# Editing a minibinder against a TPR protein from Onchocercidae

The target is a TPR_REGION domain-containing protein from Onchocercidae, a family of parasitic nematodes.

Target sequence: MEWRNELDLYESGLQVCPNNAKIHYNIAKIMADNGDINRATVNYINALRLNPTYENAMNNLANIYLKYDRNIEAEQLLRKAIKIRPSFAAAWMNLGLAQLAQKRYKVNI

The starting binder, 83 residues long: MAKFFENLSDEQEEGVALFFGELFKYFFKNYLGKSKEEKEKVKKELEEKKERLAKEYLDDSIKEEVEKTADEMMKDLEEEEKQ

Predicted starting complex, target first:
Amino acid sequence: MEWRNELDLYESGLQVCPNNAKIHYNIAKIMADNGDINRATVNYINALRLNPTYENAMNNLANIYLKYDRNIEAEQLLRKAIKIRPSFAAAWMNLGLAQLAQKRYKVNI
Amino acid sequence: MAKFFENLSDEQEEGVALFFGELFKYFFKNYLGKSKEEKEKVKKELEEKKERLAKEYLDDSIKEEVEKTADEMMKDLEEEEKQ
């Protein structure tokens, strides 16, 4: 119930500031945490449309892509996120997982 | 730190990603969120795994800085756990 109150707050903020990438990011994070992956994906994409260098949104969208075996798309986002913030531990971890799933497992098993 | 990771070759970047991927998969599974006693029991194995992964995936020119960064990341993650 508390997450719905927080969601309502962000959605109200979006009506006032519809071009705020962070509001979309926060909505996406709430949706992902509560299992609505479709809405999470849409909102991470909207956050990236509004702020193309939003490395946290890149990482979280890539994490969704990894769960659905979209490893190449995940890797592309993660390489961008790392270029923006090279100390981003979660993005490096997810990049390694993406590479293991697509290239290292296929080549080296 | 930003300049160091921005200047990696594609091959070095792949090695760094594989190093972090395997290291942090182990760290999250076996260390983070565990009791103080269990963390102490695993701490030596975690350090040995980091060193082995560095030897496997990292060339000598980047090994020290990448390992230092991993240590800092693990320390930061553990501090967040306490909060």
């Amino acid at each position: 119930m508390e997450w719905r109150n927080e969601l309502d707050l962000y959605e109200s903020g979006l009506q006032v500031c519809p071009n705020n990438a962070k509001i979309h990011y926060n909505i996406a994070k709430i949706m992902a945490d509560n299992g609505d992956i479709n809405r999470a994906t849409v909102n991470y994409i909207n956050a990236l449309r509004l702020n193309p260098t939003y490395e946290n949104a890149m990482n979280n969208l890539a994490n969704i892509y990894l769960k659905y075996d979209r490893n190449i798309e995940a890797e592309q986002l993660l390489r961008k996120a790392i270029k923006i913030r090279p100390s981003f531990a979660a993005a490096w971890m997810n990049l390694g997982l993406a590479q293991l799933a697509q290239k290292r497992y296929k080549v080296n098993i | 730190m930003a300049k160091f990771f921005e200047n990696l070759s594609d091959e070095q970047e792949e090695g760094v990603a594989l190093f972090f991927g395997e290291l942090f998969k182990y760290f999250f599974k076996n260390y983070l969120g565990k009791s103080k006693e269990e963390k102490e029991k695993v701490k030596k194995e975690l350090e040995e795994k980091k060193e082995r992964l560095a030897k496997e995936y990292l060339d000598d020119s980047i090994k020290e800085e990448v390992e230092k960064t991993a240590d800092e990341m693990m320390k930061d993650l553990e501090e967040e756990e306490k909060q």

The site spans target helices carrying R79, I82, A89, W92, M93, L95, Q99, L100 and K103, along with loop residues P86 and S87. All structures and binding outcomes here are computed predictions, and none comes from an assay. Each mutant is made from, and compared with, the baseline: the best binder design so far.

## 1. A2V and E56Q

Binder A2 rests on target P86, while binder E56 has no lasting target contact. What happens with A2V and E56Q?

Prediction: The modelled interface deteriorates, and no reliable binding pose emerges. Branched valine may crowd the target loop, but the two edits cannot be separated.

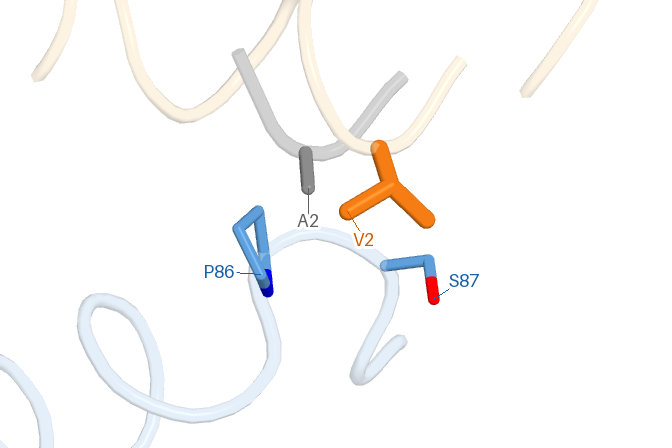
A2V near target P86 and S87, with the old side chain gray, the new one orange and target residues blue. Each close-up shows one of several predicted models, with close polar atoms joined by dashes; only those that persist from model to model count as bonds in the text.

## 2. L18W

Binder L18 lies against target L100. How does L18W fare?

Prediction: This mutant is a poorer predicted binder, with an uncertain position on the target. Tryptophan is also hydrophobic, so its bulk or shape is the likely problem.

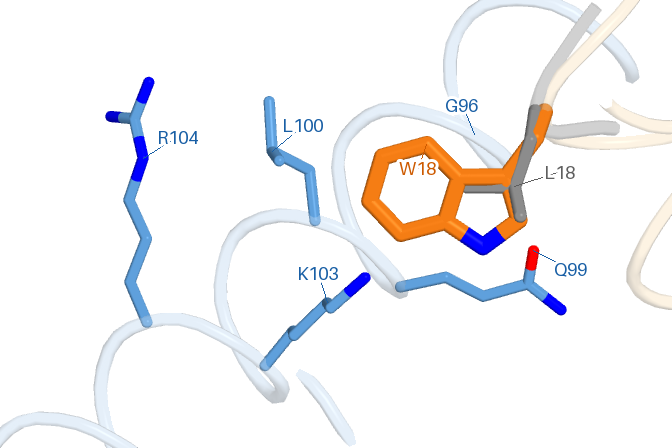
L18W with target Q99, L100 and K103.

## 3. L18G and F20W

Binder L18 and F20 touch target L100 and W92, respectively. What do L18G and F20W do together?

Prediction: The predicted effect is negative, leaving no dependable pose. Glycine removes a nonpolar side chain and can loosen a helix, while tryptophan needs extra room; either could be responsible.

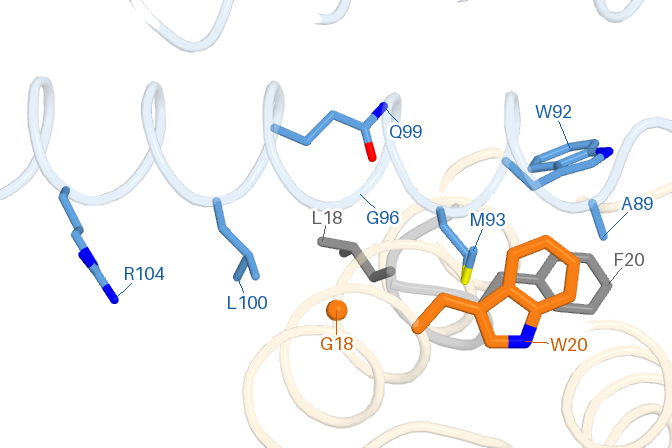
L18G and F20W with target W92, M93 and L100.

## 4. F24Y

Binder F24 sits against target M93. What follows when F24Y adds a hydroxyl to the ring?

Prediction: The modelled interface deteriorates, and the binder's placement becomes unclear. The hydroxyl may be hard to bury beside methionine without a hydrogen-bond partner.

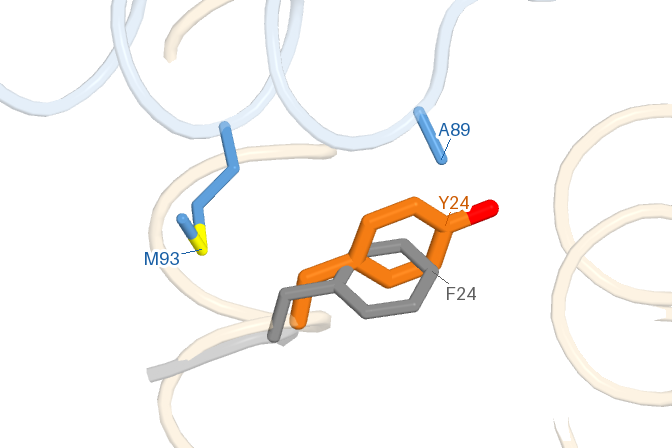
F24Y beside target A89 and M93.

## 5. E14G and M73R

Binder E14 touches target Q99, and binder M73 meets target S87 and A89. What comes of E14G with M73R?

Prediction: The result is a poorer predicted binder without a trustworthy pose. Glycine could weaken the binder's second helix, or arginine's charge could suit this uncharged patch badly.

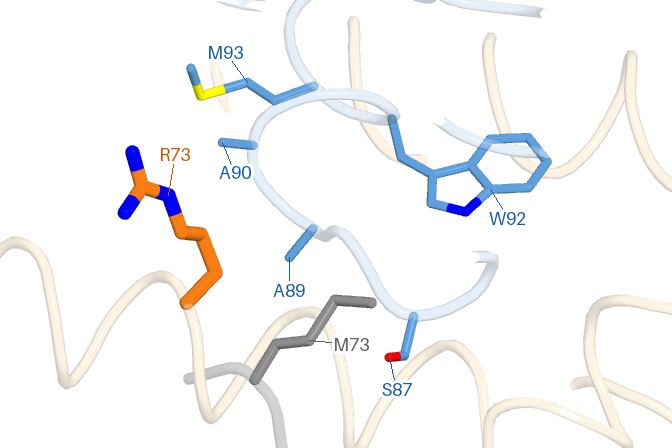
M73R with target S87 and A89.

## 6. F20V

Binder F20 leans on target W92. What does the smaller side chain of F20V do?

Prediction: The predicted effect is negative, and no clear complex forms in the model. Valine probably cannot replace the broad surface that phenylalanine offers the target's tryptophan.

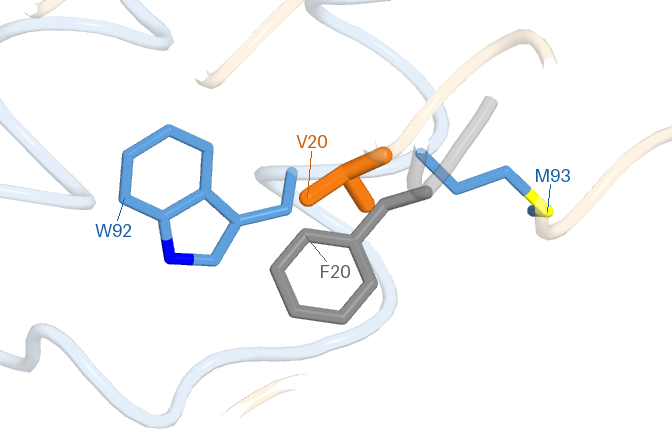
F20V near target W92 and M93.

## 7. E13S

In the binder's second helix, E13 forms a salt bridge with target R79 and touches target W92. How does E13S compare?

Prediction: Predicted binding is about the same, and the baseline stays. Serine loses the salt bridge but still meets target W92, which binder L8 now touches too. The bridge appears dispensable, or the added contact compensates.

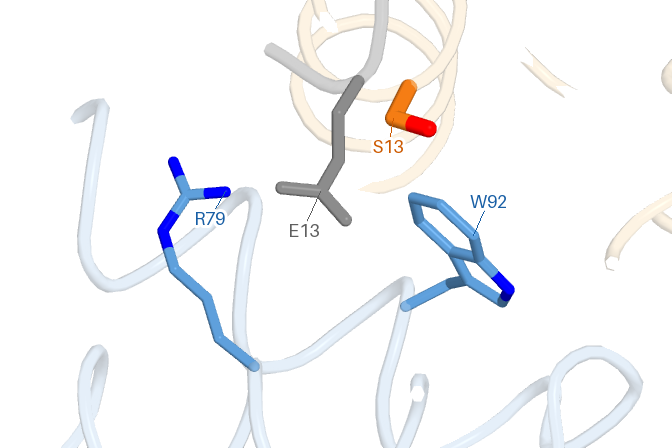
E13S with target R79 and W92.

## 8. E13I

What if the same glutamate, in contact with target R79 and W92, instead undergoes E13I?

Prediction: The modelled interface improves, and this mutant becomes the baseline. Isoleucine gives up the salt bridge and rests on target W92. Since serine brings no gain, the benefit likely comes from placing nonpolar surface against the ring rather than simply removing a charge.

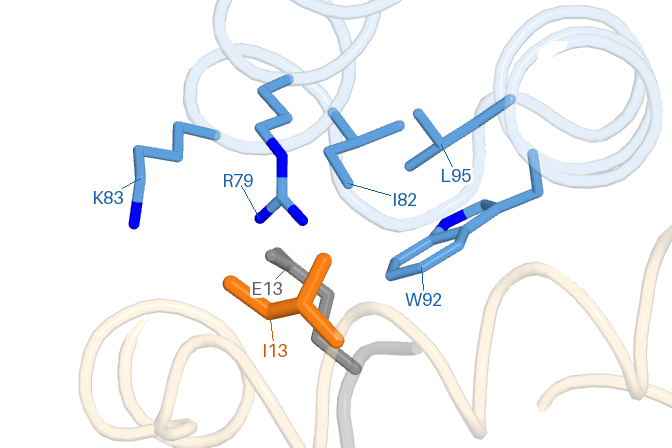
E13I among target R79, I82, W92 and L95.

## 9. F5L and D59P

Binder F5, in the first helix, now touches target P86 and W92; binder D59, in a loop, has no regular target partner. What do F5L and D59P bring?

Prediction: The predicted effect is positive, and both edits join the baseline. Leucine keeps the same partners and proline gains none, so contacts alone offer no explanation. Leucine may fit more comfortably, or proline may stiffen the loop.

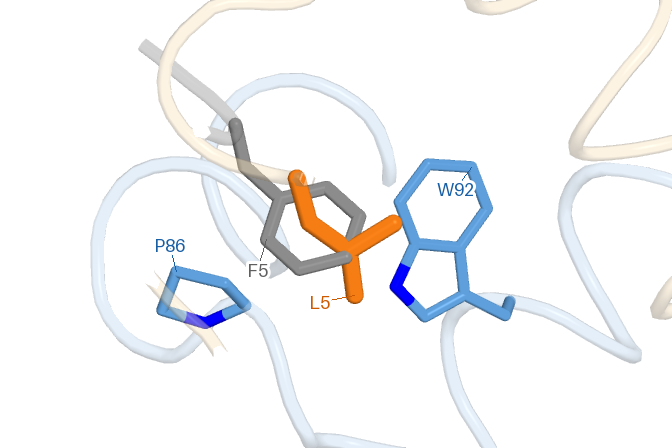
F5L with target P86 and W92.

## 10. I62E

Binder I62 is a loop residue without persistent target contact. Does I62E matter?

Prediction: The mutant is a poorer predicted binder. The glutamate also stays off the target, but binder E6 loses target P86, binder M73 loses target S87, and binder K25 approaches the similarly charged target R104. Replacing a hydrophobic residue may shift the binder's own helices.

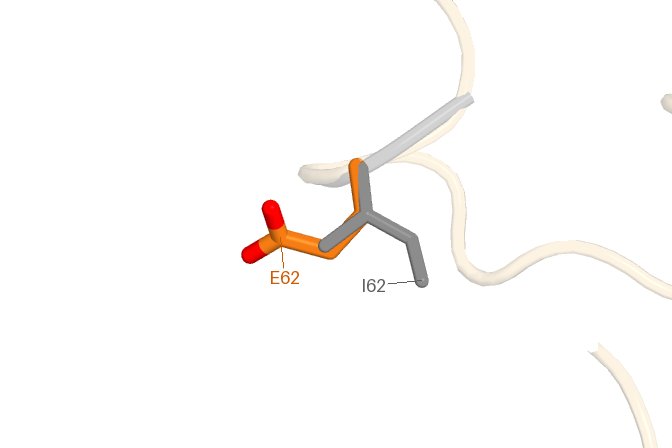
I62E, with the old binder overlaid on the new pose and no target residue near enough to draw.

## 11. A2L

In the baseline, binder A2 only grazes target P86. What does A2L change?

Prediction: The modelled interface deteriorates. Leucine reaches target S87, while binder L5 loses target W92. The larger side chain may nudge the first helix away from a more useful position.

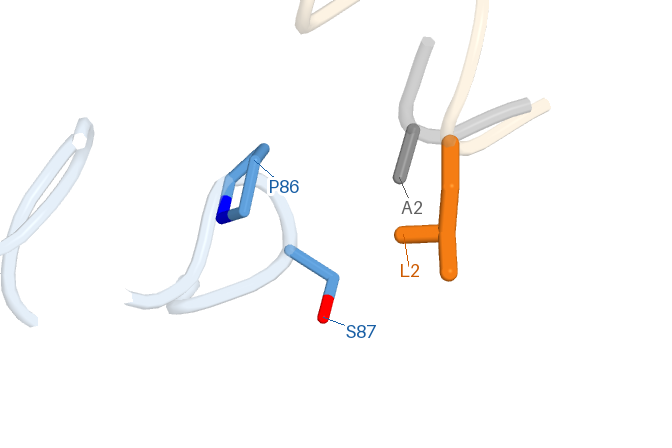
A2L beside target P86 and S87.

## 12. L5K and A17V

Binder L5 contacts target P86 and W92, and binder A17 nestles against target W92 and L95. How do L5K and A17V fare?

Prediction: The predicted effect is strongly negative, with no reliable pose. Lysine brings charge to a nonpolar contact, and valine adds bulk where alanine may already fill the space. Neither edit is tested alone.

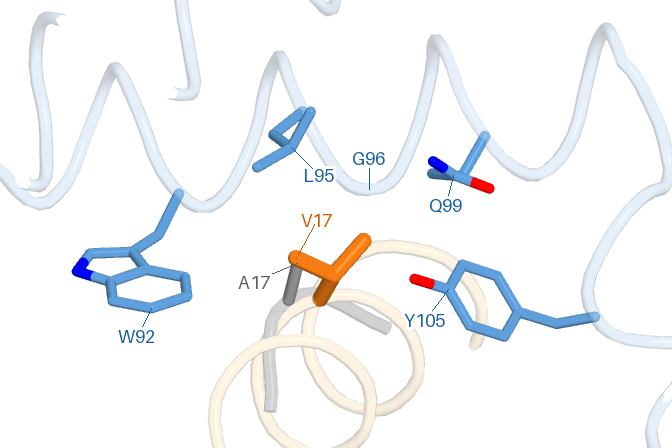
A17V with target W92, L95 and G96.

## 13. L8K and E14G

Binder loop residue L8 touches target W92, while binder E14 meets target Q99 and forms a salt bridge with target K103. What follows from L8K and E14G?

Prediction: This is a far poorer predicted binder, and its placement is unresolved. Both mutants containing E14G fare badly, which casts suspicion on glycine, but a new charge beside the target's tryptophan could also be to blame.

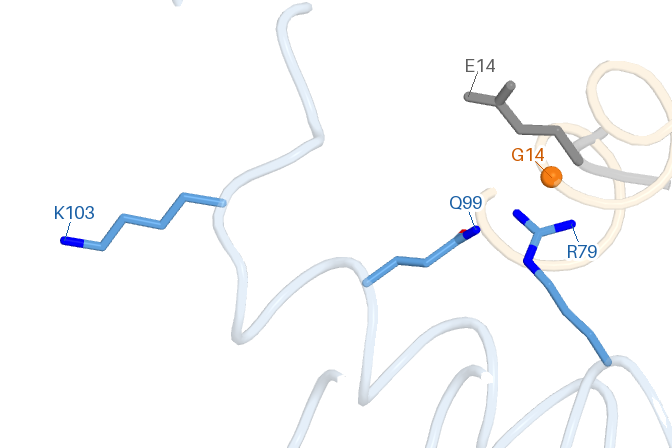
E14G with target R79, Q99 and K103.

## 14. I13D and M73F

Binder I13 lies on target W92, and binder M73 on target S87 and A89. What is the effect of I13D with M73F?

Prediction: The modelled interface deteriorates sharply, leaving no credible pose. Aspartate holds its charge close to the backbone and probably covers the tryptophan poorly, though the rigid phenylalanine may contribute too.

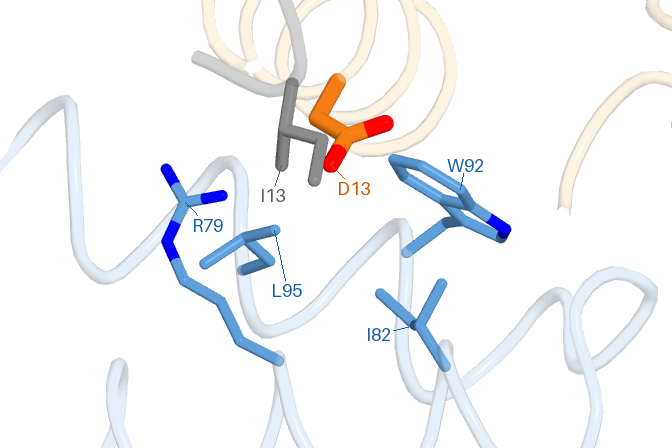
I13D among target R79, I82 and W92.

## 15. I13R and F20M

Binder I13 and F20 both contact target W92. How does a mutant with I13R and F20M compare?

Prediction: It is a much poorer predicted binder, lacking a well-defined pose. Arginine might be repelled by target R79, and methionine removes an aromatic partner for target W92. Their separate shares are unknown.

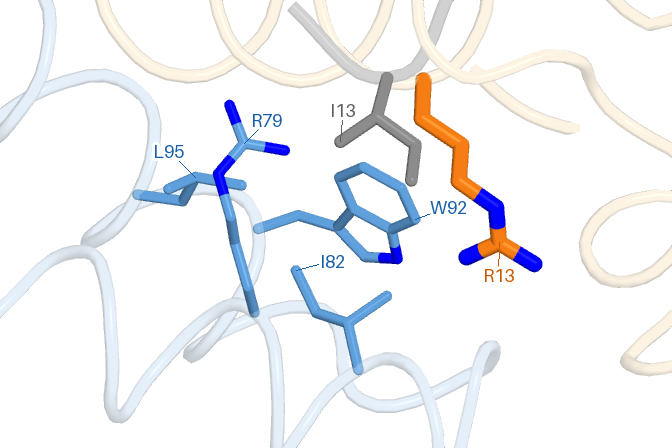
I13R near target R79, W92 and L95.

## 16. I13Q

What happens when binder I13, resting on target W92, takes a neutral polar side chain through I13Q alone?

Prediction: The predicted effect is large and negative, and the binder has no settled placement. This supports a nonpolar preference at position 13. Polarity does not fully explain the size of the loss, however, since glutamate and serine both allow a pose in earlier designs.

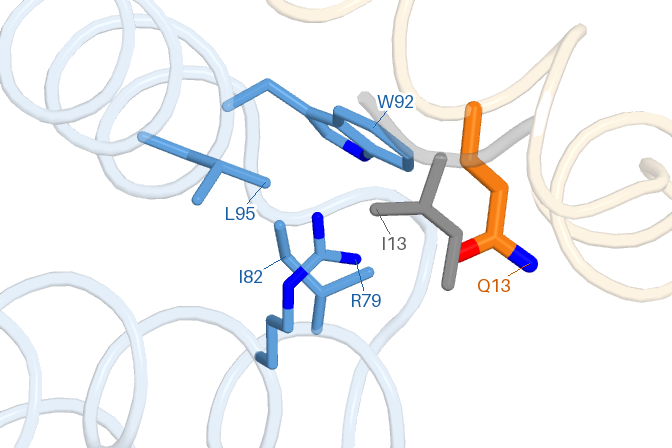
I13Q with target I82, W92 and L95.

## 17. E67K and T69S

Binder E67 and T69 sit in the fourth helix, neither in sustained contact with the target. What do E67K and T69S do?

Prediction: The mutant is a better predicted binder, and both edits enter the baseline. Neither new residue engages the target. Elsewhere, binder I13, F24 and K25 gain contacts with target I82, W92 and M93, respectively, while binder L5 loses target W92 and binder E22 loses target L100. The pair may act indirectly by adjusting how the helices sit.

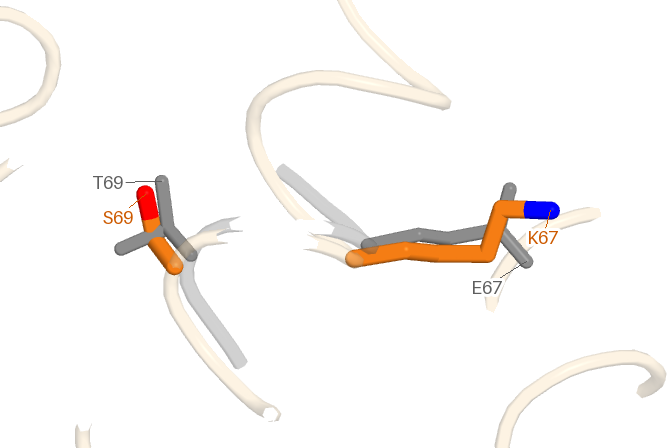
E67K and T69S, with no target residue close enough to show.

## 18. E78D

Binder E78, also in the fourth helix, has no consistent target partner. Does shortening it with E78D make a difference?

Prediction: The predicted effect is roughly neutral, so the edit is not kept. Aspartate stays off the target, although binder L5 and M73 regain target W92 and A89, and binder D10 forms a salt bridge with target R79. Added contacts need not mean stronger predicted binding.

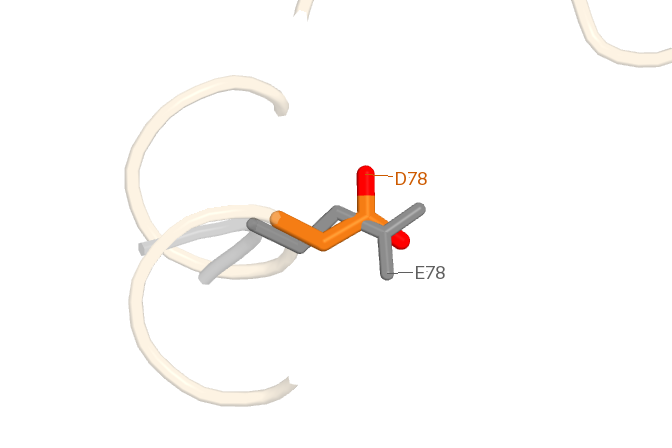
E78D, with no target residue within drawing range.

## 19. A2R and L18M

Binder A2 lightly brushes target P86, and binder L18 presses on target L100. What comes of A2R and L18M?

Prediction: The modelled interface deteriorates, and the baseline stands. Both new residues keep the old contacts, which leaves the loss unexplained and attributable to neither edit alone.

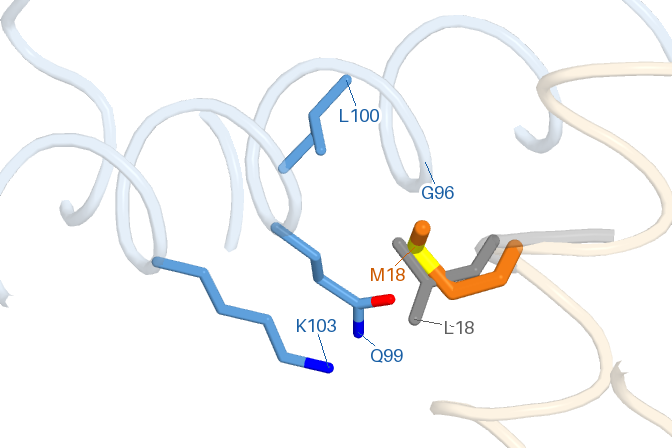
L18M with target Q99, L100 and K103.

## The resulting design

The best design is mutant 17, a far better predicted binder than the start, with a confidently modelled interface. It carries F5L, E13I, D59P, E67K and T69S.

Final sequence: MAKFLENLSDEQIEGVALFFGELFKYFFKNYLGKSKEEKEKVKKELEEKKERLAKEYLPDSIKEEVKKSADEMMKDLEEEEKQ

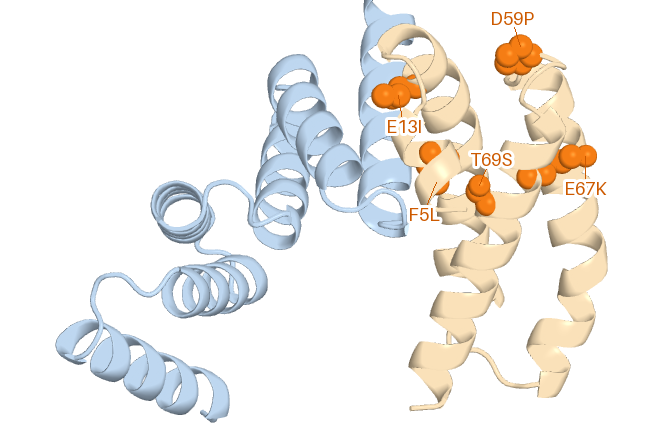
The whole final complex, with the target pale blue, the binder pale orange and side chains that differ from the start as orange spheres.

## What does this target want from a binder?

The predictions favor a largely nonpolar helix face around target W92 and M93. Binder I13, V16, A17, F20 and F24 surround the tryptophan, while binder F24, K25 and F28 meet the methionine. Single edits support isoleucine at binder position 13, phenylalanine over valine at 20 and over tyrosine at 24, and leucine over tryptophan at 18, facing target L100.

Evidence from paired edits is less certain. It favors keeping binder A17 small, binder L5 nonpolar against target P86, binder M73 beside target S87, and binder E14 acidic near target K103.

The predictions disfavor polar or charged replacements for binder I13, larger side chains at binder position 2 and, tentatively, glycine in the second helix. Residues away from the interface also count: the modelled interface deteriorates with I62E and improves with E67K and T69S together, probably through the way the binder's fold presents its binding face.